# Editing a nanobody against a helical target

Our target was the serine-tRNA synthetase type 1 N-terminal domain-containing protein from the FCB group.

Target sequence: MATKTQIADMLRGRLANVAERGRVLGQALGVRADMAATRRRLRAALADLGEEVHIRLRAGQEQGLAAEVKVRDLQDQVDGLKAELRLQETELRRIMQEGIRRGERPDDGSPLRPDVEGEGGVL

Starting nanobody, numbered sequentially along the chain: EVQLQASGGGLVQAGGSLRLSCAASRSISGLFSFGWYRQAPGKQRELVASIIPPNRTQYPDSVKGRFAISRDNAENTVYLQMNSLKPEDTAVYYCNTLNNAGRGFWGQGTQVTVSS

Computed backbone of the complex, before any changes:
């Protein structure tokens, strides 16, 4: 039969585990929201780049297209948004992996060793 | 349309610090995102810091822990604090903003040179 102390220790461990999972979930949801915003901005930047290229190609201005300041700025914007999305994806993986590892019960037995009487009944 | 002006670059010894400023021509809002980018000669422009709504920051591993982006909406200015600078950080630094609709605007660059 479990003692009151053993029951309290089990409950404390379960509460810490639930709190940790909730914190990890909140962090992951925040990064997912940031990624959704970044994807929306990336689509808009790609559309702007396509429109600019389309206008110039229709005007027969394919020579020097890559050197055009407006096209170059839009390309840099697209590249920056892609880089930001990669950083966000990496952060999400890190949060999820850390959450899986921390989903195990914390080792809270460290504060008190059950063998305080270890050597020669010195406890 | 937003006009951006980056400043604060200069020559600094390795291990030193600089703070870059990016002043906006009109009120910046919490709906705008901002980024700092750098471009070394012969290299592509790369992202080194971003701050996106609501206020989340991101950094690549090459500068994480050394660089910090922040903004001051009252002064319409975004900052990049650069600490523990290395010769590899030598580049022209640019700031960029995106409004809520995803339209982007670039500032003029400011040169940062880190001597060994």
């Amino acid at each position: 039969m479990a003692t009151k102390t053993q029951i309290a220790d089990m409950l404390r461990g379960r509460l810490a585990n639930v709190a940790e999972r909730g914190r990890v979930l909140g962090q992951a949801l925040g990064v997912r929201a940031d990624m959704a915003a970044t994807r929306r901005r990336l689509r808009a930047a790609l559309a702007d780049l396509g429109e600019e290229v389309h206008i110039r190609l229709r005007a027969g201005q394919e020579q020097g297209l890559a050197a055009e300041v407006k096209v170059r700025d839009l390309q840099d914007q697209v590249d920056g948004l892609k880089a930001e999305l990669r950083l966000q994806e990496t952060e999400l993986r890190r949060i999820m992996q850390e959450g899986i590892r921390r989903g195990e019960r914390p080792d809270d037995g460290s504060p008190l060793r059950p063998d305080v009487e270890g050597e020669g009944g010195v406890l | 349309e937003v006009q951006l002006q980056a400043s604060g670059g200069g020559l600094v010894q390795a291990g030193g610090s600089l703070r870059l400023s990016c002043a906006a021509s009109r009120s910046i809002s919490g709906l705008f995102s901002f980024g700092w980018y750098r471009q070394a000669p012969g290299k592509q422009r790369e992202l080194v810091a971003s701050i996106i709504p609501p206020n989340r920051t991101q950094y690549p591993d090459s500068v994480k822990g050394r660089f910090a982006i922040s903004r001051d909406n009252a002064e319409n200015t975004v900052y990049l604090q650069m600490n523990s600078l290395k010769p590899e950080d030598t580049a022209v630094y640019y700031c960029n903003t995106l409004n809520n609709a995803g339209r982007g605007f670039w500032g003029q660059g400011t040169q940062v040179t880190v001597s060994s």

Every structure and binding outcome here was computed by a model, not measured.

## Round 1: N100Q + F105N

Carrying N100Q + F105N, the binder formed a weaker predicted interaction than the starting design, our first template. These CDR3 edits lengthened one amide and put another in place of an aromatic ring. Neither design could be placed reliably on the target, so we had no contacts to explain the drop.

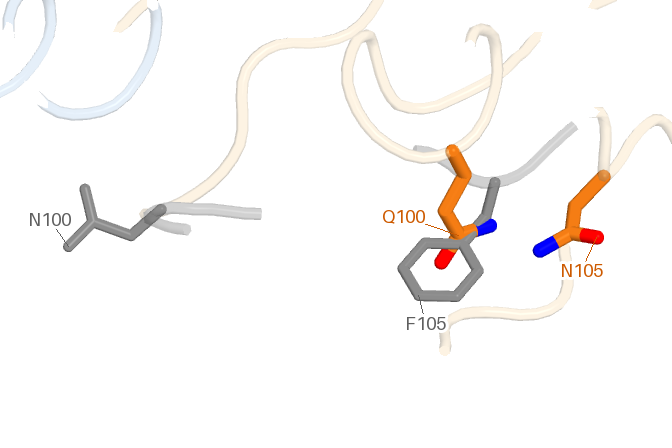
N100Q + F105N, with the old binder overlaid on the new pose, old side chains gray and new ones orange; target residues, otherwise blue, were too distant to draw. Only one of the repeated predictions is pictured each time, with dashes for its possible hydrogen bonds; the text counts only contacts that most of the models share.

## Round 2: N100F

Per the model, N100F probably impaired recognition of the target. This time CDR3 position 100 received a hydrophobic ring, but the binding geometry remained uncertain, and so did the cause. The template stayed.

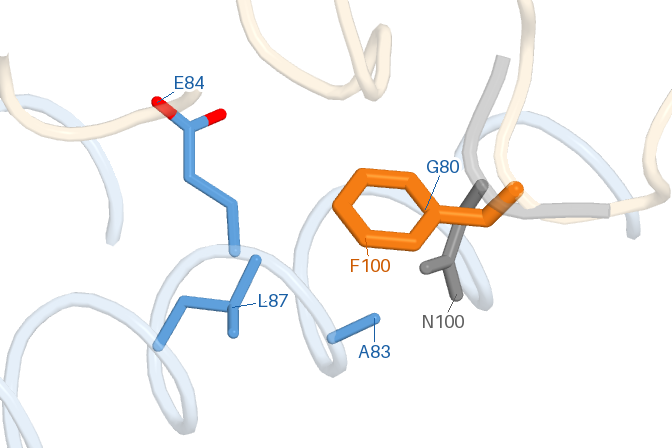
N100F, with the old binder overlaid on the new pose, near target Gly80, Ala83, Glu84 and Leu87.

## Round 3: P53Y

Following P53Y, the target was expected to be bound less well than by the template. A rigid CDR2 proline became a bulky aromatic, again without a trustworthy pose to interpret. The edit was dropped.

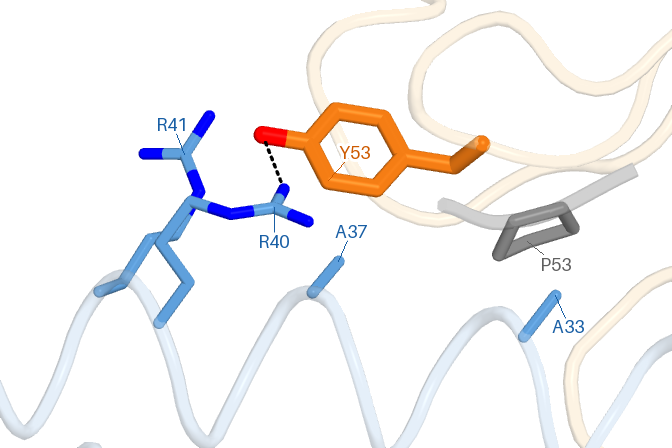
P53Y, with the old binder overlaid on the new pose, near target Ala33, Ala37, Arg40 and Arg41.

## Round 4: Q58L

The Q58L edit greatly boosted predicted affinity. Now we had a defined complex to look at, with Leu58 of CDR2 resting against the target's Leu87, Gln88 and Glu91.

Notice that those residues lay together on one side of a helix. Glutamine and glutamate have polar tips, but their carbon stems can join a leucine in a hydrophobic patch, and a close fit there plausibly anchored the binder. This design became the template.

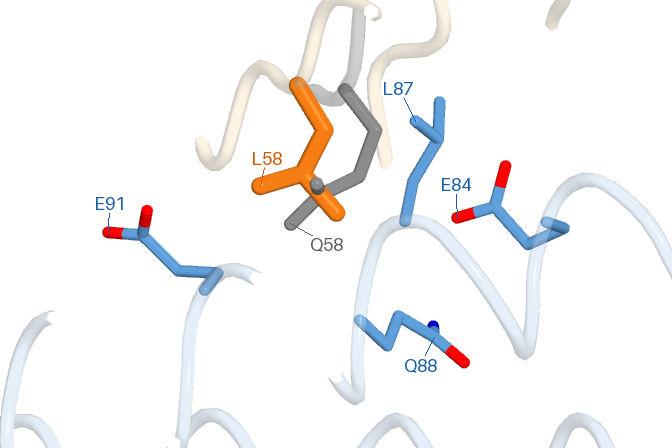
Q58L beside target Glu84, Leu87, Gln88 and Glu91.

## Round 5: G30S

With G30S, the binder's modelled interaction roughly matched the template's. Neither residue at this CDR1 position kept a consistent contact. The pose moved, however: framework Arg45 met target Asp76, while framework Leu47 left target Leu87. Those changes may have cancelled out, and the edit was not kept.

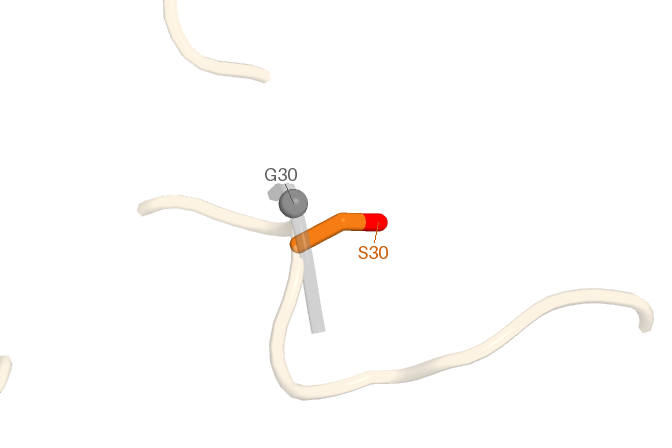
G30S, with no target residue near enough to draw.

## Round 6: S50E + G102F

According to the model, S50E + G102F probably impaired recognition severely. In the template, CDR2 Ser50 had hydrogen-bonded to target Glu84, and the backbone of CDR3 Gly102 to target Gln77. The variant had no dependable placement and was discarded. A carboxylate facing Glu84 could have been repelled, or the ring could have disrupted the loop; we could not separate the two.

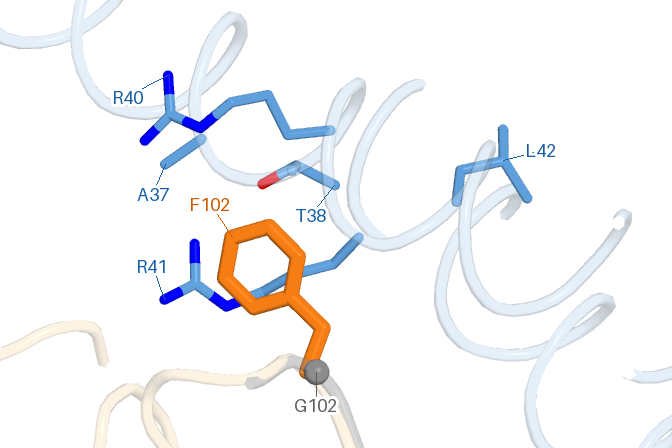
G102F, with the variant overlaid on the earlier pose, near target Ala37, Thr38, Arg40, Arg41 and Leu42.

## Round 7: I52N

After I52N, the target was predicted to be bound better than by the template. Ile52 in CDR2 had leaned against target Asp34. Asparagine preserved that contact and added a hydrogen bond to target Glu84, so a small hydrogen-bond donor seemed to suit this spot between two acids.

The effects spread. Binder Ser33 bonded to target Arg41, binder Leu98 settled against that arginine, and binder Arg56 bonded to the backbone of target Gly30. Meanwhile, binder Phe32 left target Ala37 and Arg41, and binder Asn100 lost its backbone bond to Arg41. I52N joined the template.

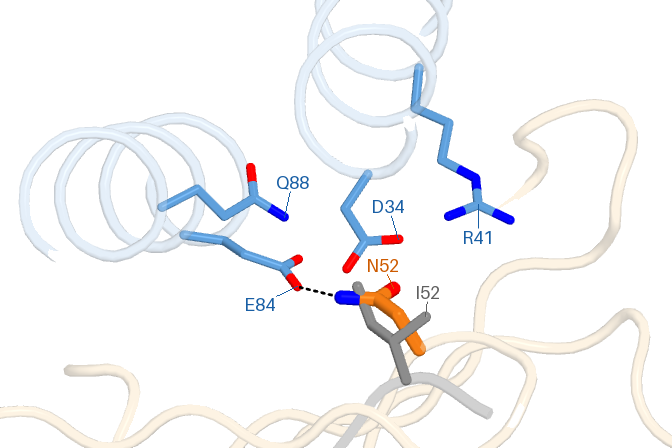
I52N among target Asp34, Arg41, Glu84 and Gln88.

## Round 8: L98I + G104F

The L98I + G104F pair compromised computed affinity. In CDR3, Leu98 had lain against target Arg41 and Gln77, whereas isoleucine only grazed Arg41 and Leu81. Phe104 pressed on target Gln77 and Leu81, where glycine had just brushed Gln77.

That extra packing came with lost hydrogen bonds: from binder Ser33, Asn96 and Trp106 to target Arg41, Gln77 and the Asp73 backbone, respectively. Either branching or bulk may have unseated the loop. The template stood.

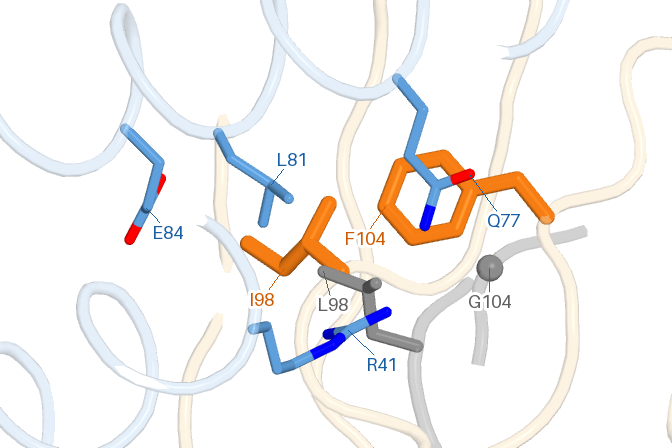
L98I + G104F, with the old binder overlaid on the new pose, near target Arg41, Gln77, Leu81 and Glu84.

## Round 9: S33P + L98H

Carrying S33P + L98H, the binder formed a stronger predicted interaction than the template. In CDR1, Pro33 gave up serine's hydrogen bond to target Arg41 and merely skimmed Arg41, Leu81 and Glu84. In CDR3, His98 retained leucine's contacts with target Arg41 and Gln77 and also reached Leu81.

Binder Phe32 returned to Arg41 with both packing and a backbone hydrogen bond, although binder Asn96 lost its bond to Gln77. Proline may have steadied its loop, or histidine may have filled the space better. Both edits entered the template, their shares unknown.

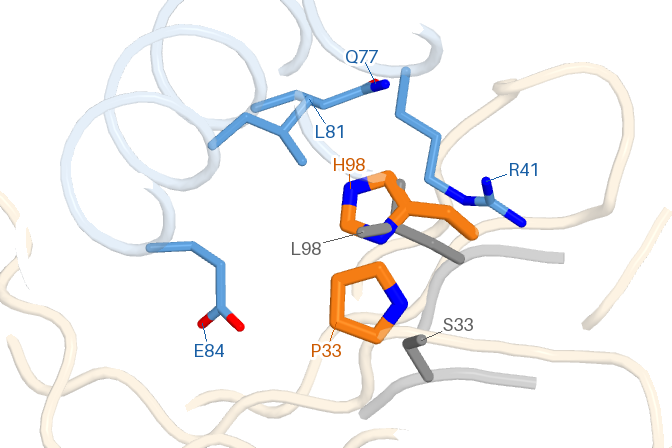
S33P + L98H facing target Arg41, Gln77, Leu81 and Glu84.

## Round 10: F32W

Per the model, F32W probably left recognition intact. Tryptophan kept this CDR1 position's backbone bond to target Arg41 but lost the packing. Binder Pro33 closed in on that arginine, while binder Asn99 lost its backbone bond to it. The trade looked about even, and Phe32 stayed.

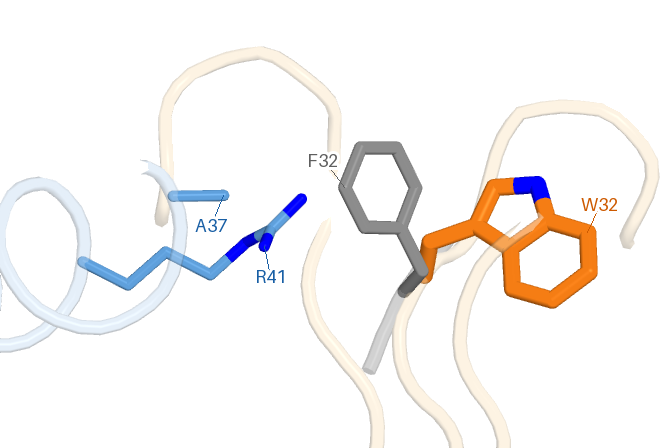
F32W beside target Ala37 and Arg41.

## Round 11: F32A + N52Y

Following F32A + N52Y, the target was expected to be bound worse than by the template. Ala32 held only the backbone bond to target Arg41, with the same changes at binder Pro33 and Asn99 that we just saw. Tyr52 maintained the contacts with target Asp34 and Glu84, adding packing and a hydrogen bond to Gln88.

So added contacts did not guarantee a better prediction. The missing ring at 32 or the extra bulk at 52 might have been responsible, and neither edit was kept.

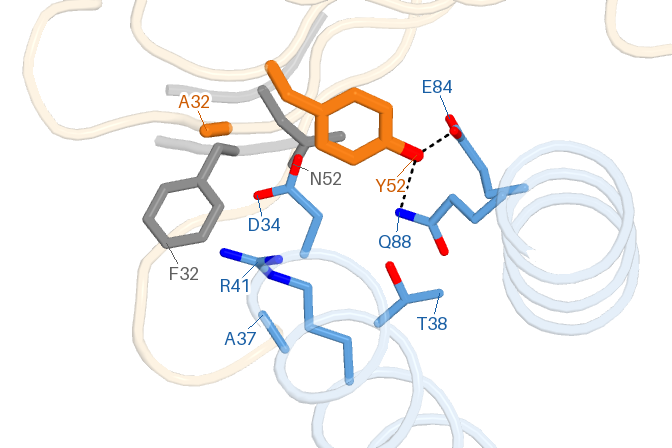
F32A + N52Y among target Asp34, Ala37, Thr38, Arg41, Glu84 and Gln88.

## Round 12: L58I

The L58I edit sharply compromised predicted affinity. Yet isoleucine met the same target residues as leucine, Leu87, Gln88 and Glu91, so the contacts did not explain the loss. Isoleucine branches nearer the backbone, which suggested that shape mattered here beyond hydrophobicity. Leu58 remained.

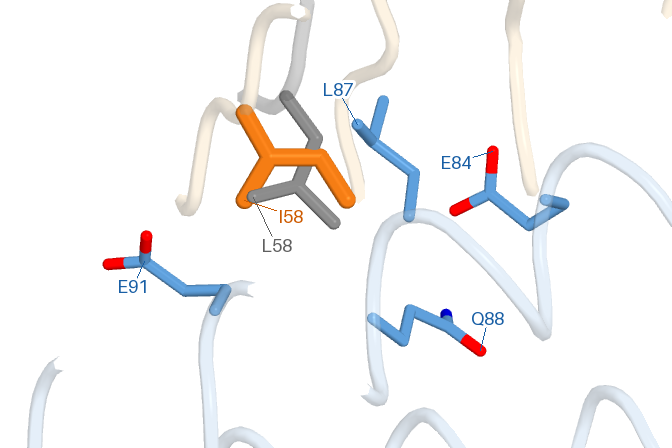
L58I beside target Glu84, Leu87, Gln88 and Glu91.

## Round 13: H98Q + G104F

With H98Q + G104F, the binder's modelled interaction was weaker than the template's. Gln98 exchanged packing against target Arg41, Gln77 and Leu81 for a hydrogen bond to Glu84. Phe104 touched target Gln77 but lacked the backbone bond that Gly104 made to it in this template.

Binder Phe32 also let go of Arg41, and Trp106 lost its bond to target Asp73, though Pro33 gained packing on Arg41. Both Phe104 variants lost that Trp106 bond, casting suspicion on the ring without isolating it. The pair was dropped.

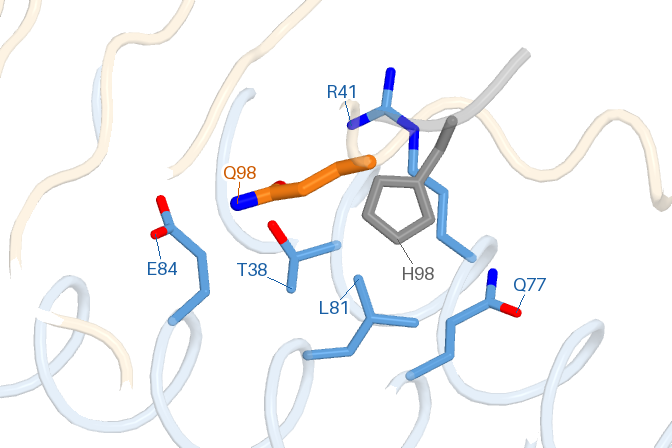
H98Q among target Thr38, Arg41, Gln77, Leu81 and Glu84.

## Round 14: Y59F + G104A

By the model's account, Y59F + G104A probably impaired recognition badly. CDR2 position 59 only brushed target Leu87, with or without its hydroxyl. Ala104 replaced glycine's backbone bond to target Gln77 with packing. Elsewhere, binder Phe32 lost its packing on target Arg41, Asn99 its bond to Arg41, and His98 its contact with Gln77.

Perhaps even a methyl group disturbed CDR3, although we could not exclude a role for Y59F. The template was unchanged.

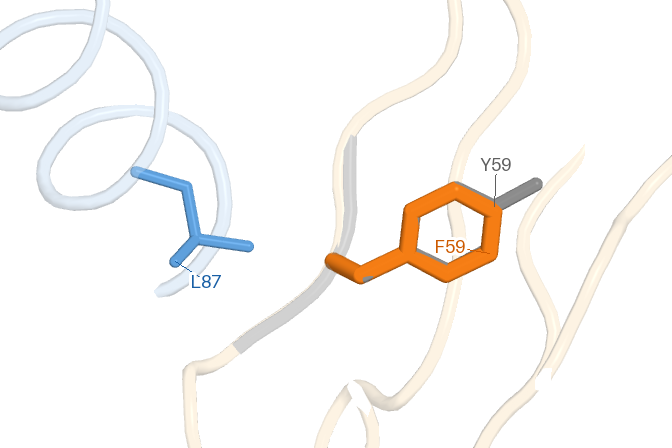
Y59F near target Leu87.

## Round 15: H98M

After H98M, the target was predicted to be bound about as well as by the template. Methionine covered the same target residues, Arg41, Gln77 and Leu81, and binder Asn96 regained its bond to Gln77. Filling this space apparently mattered more than having an imidazole ring. His98 was retained.

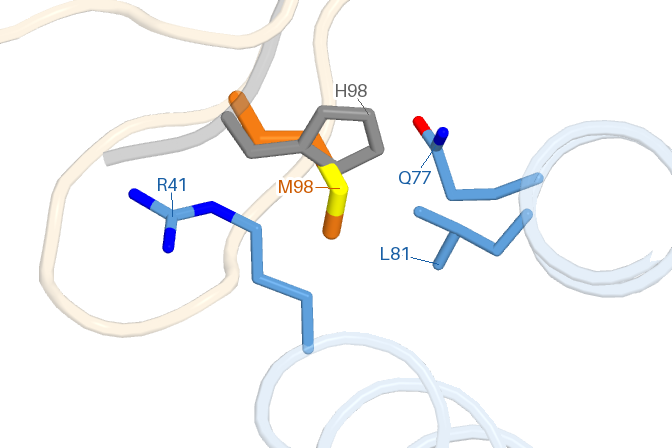
H98M against target Arg41, Gln77 and Leu81.

## Round 16: N100G

The N100G edit spared computed affinity. Asparagine and glycine alike made only glancing contact with target Arg41, so this CDR3 side chain probably contributed little. The template kept Asn100.

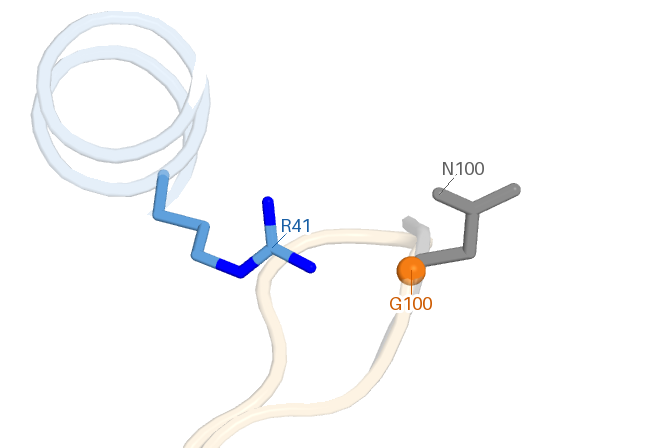
N100G near target Arg41.

## Round 17: G102Y + R103Y

Carrying G102Y + R103Y, the binder formed a weaker predicted interaction than the template. In CDR3, Arg103 had sat near another positive charge, target Lys70. Tyr103 instead hydrogen-bonded to target Asp48 and the backbones of Ala44 and Ala45, and lay against Ala45 and Gln77.

But Tyr102 lost glycine's backbone bond to Gln77 and found no stable partner. Binder Phe32 and His98 also left target Arg41, while Pro33 gained packing there and Asn96 bonded to Gln77. The losses seemingly outweighed the gains, and the pair was discarded.

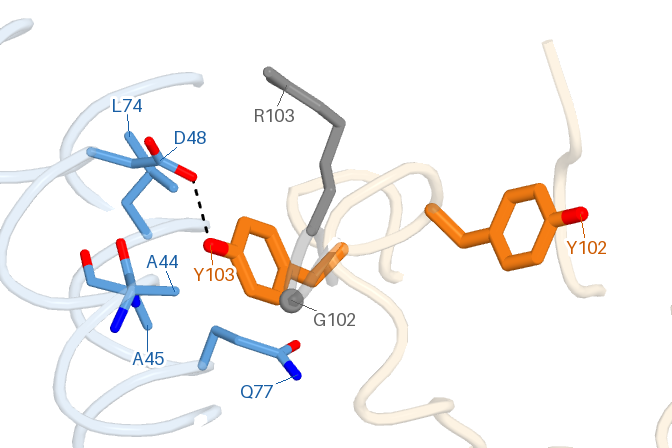
G102Y + R103Y, with the old binder overlaid on the new pose, near target Ala44, Ala45, Asp48, Leu74 and Gln77.

## What the predictions favored

The best design carried S33P + I52N + Q58L + L98H and was predicted to bind far better than the start, with a confidently modelled interface.

Final sequence: EVQLQASGGGLVQAGGSLRLSCAASRSISGLFPFGWYRQAPGKQRELVASINPPNRTLYPDSVKGRFAISRDNAENTVYLQMNSLKPEDTAVYYCNTHNNAGRGFWGQGTQVTVSS

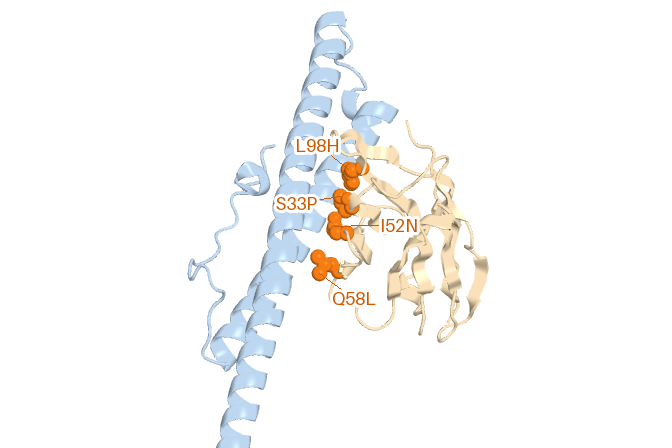
The whole final complex, with the target pale blue, the binder pale orange and side chains that differ from the start as orange spheres.

So what did this target want? In CDR2, the predictions favored leucine specifically at 58, against target Leu87, Gln88 and Glu91. They also favored small hydrogen-bond donors, Ser50 and Asn52, facing target Glu84, while binder Arg56 formed a salt bridge with target Asp34.

Around target Arg41 and Gln77, they favored histidine or methionine at binder position 98, alongside Pro33 and an aromatic residue at 32. Much of the bonding here came from the binder's backbone: Phe32 and Asn99 to Arg41, and Gly102 and Gly104 to Gln77. The framework contributed too, with Tyr37 on target Gly80, Arg45 paired with target Asp76, Leu47 and Pro60 on target Leu87, and Trp106 on target Asp73, Asp76 and Gln77.

The clearest thing to avoid was isoleucine at 58. More tentatively, since these came only in paired edits, the predictions disfavored an acid at 50, bulk at 52, and replacing either Gly102 or Gly104.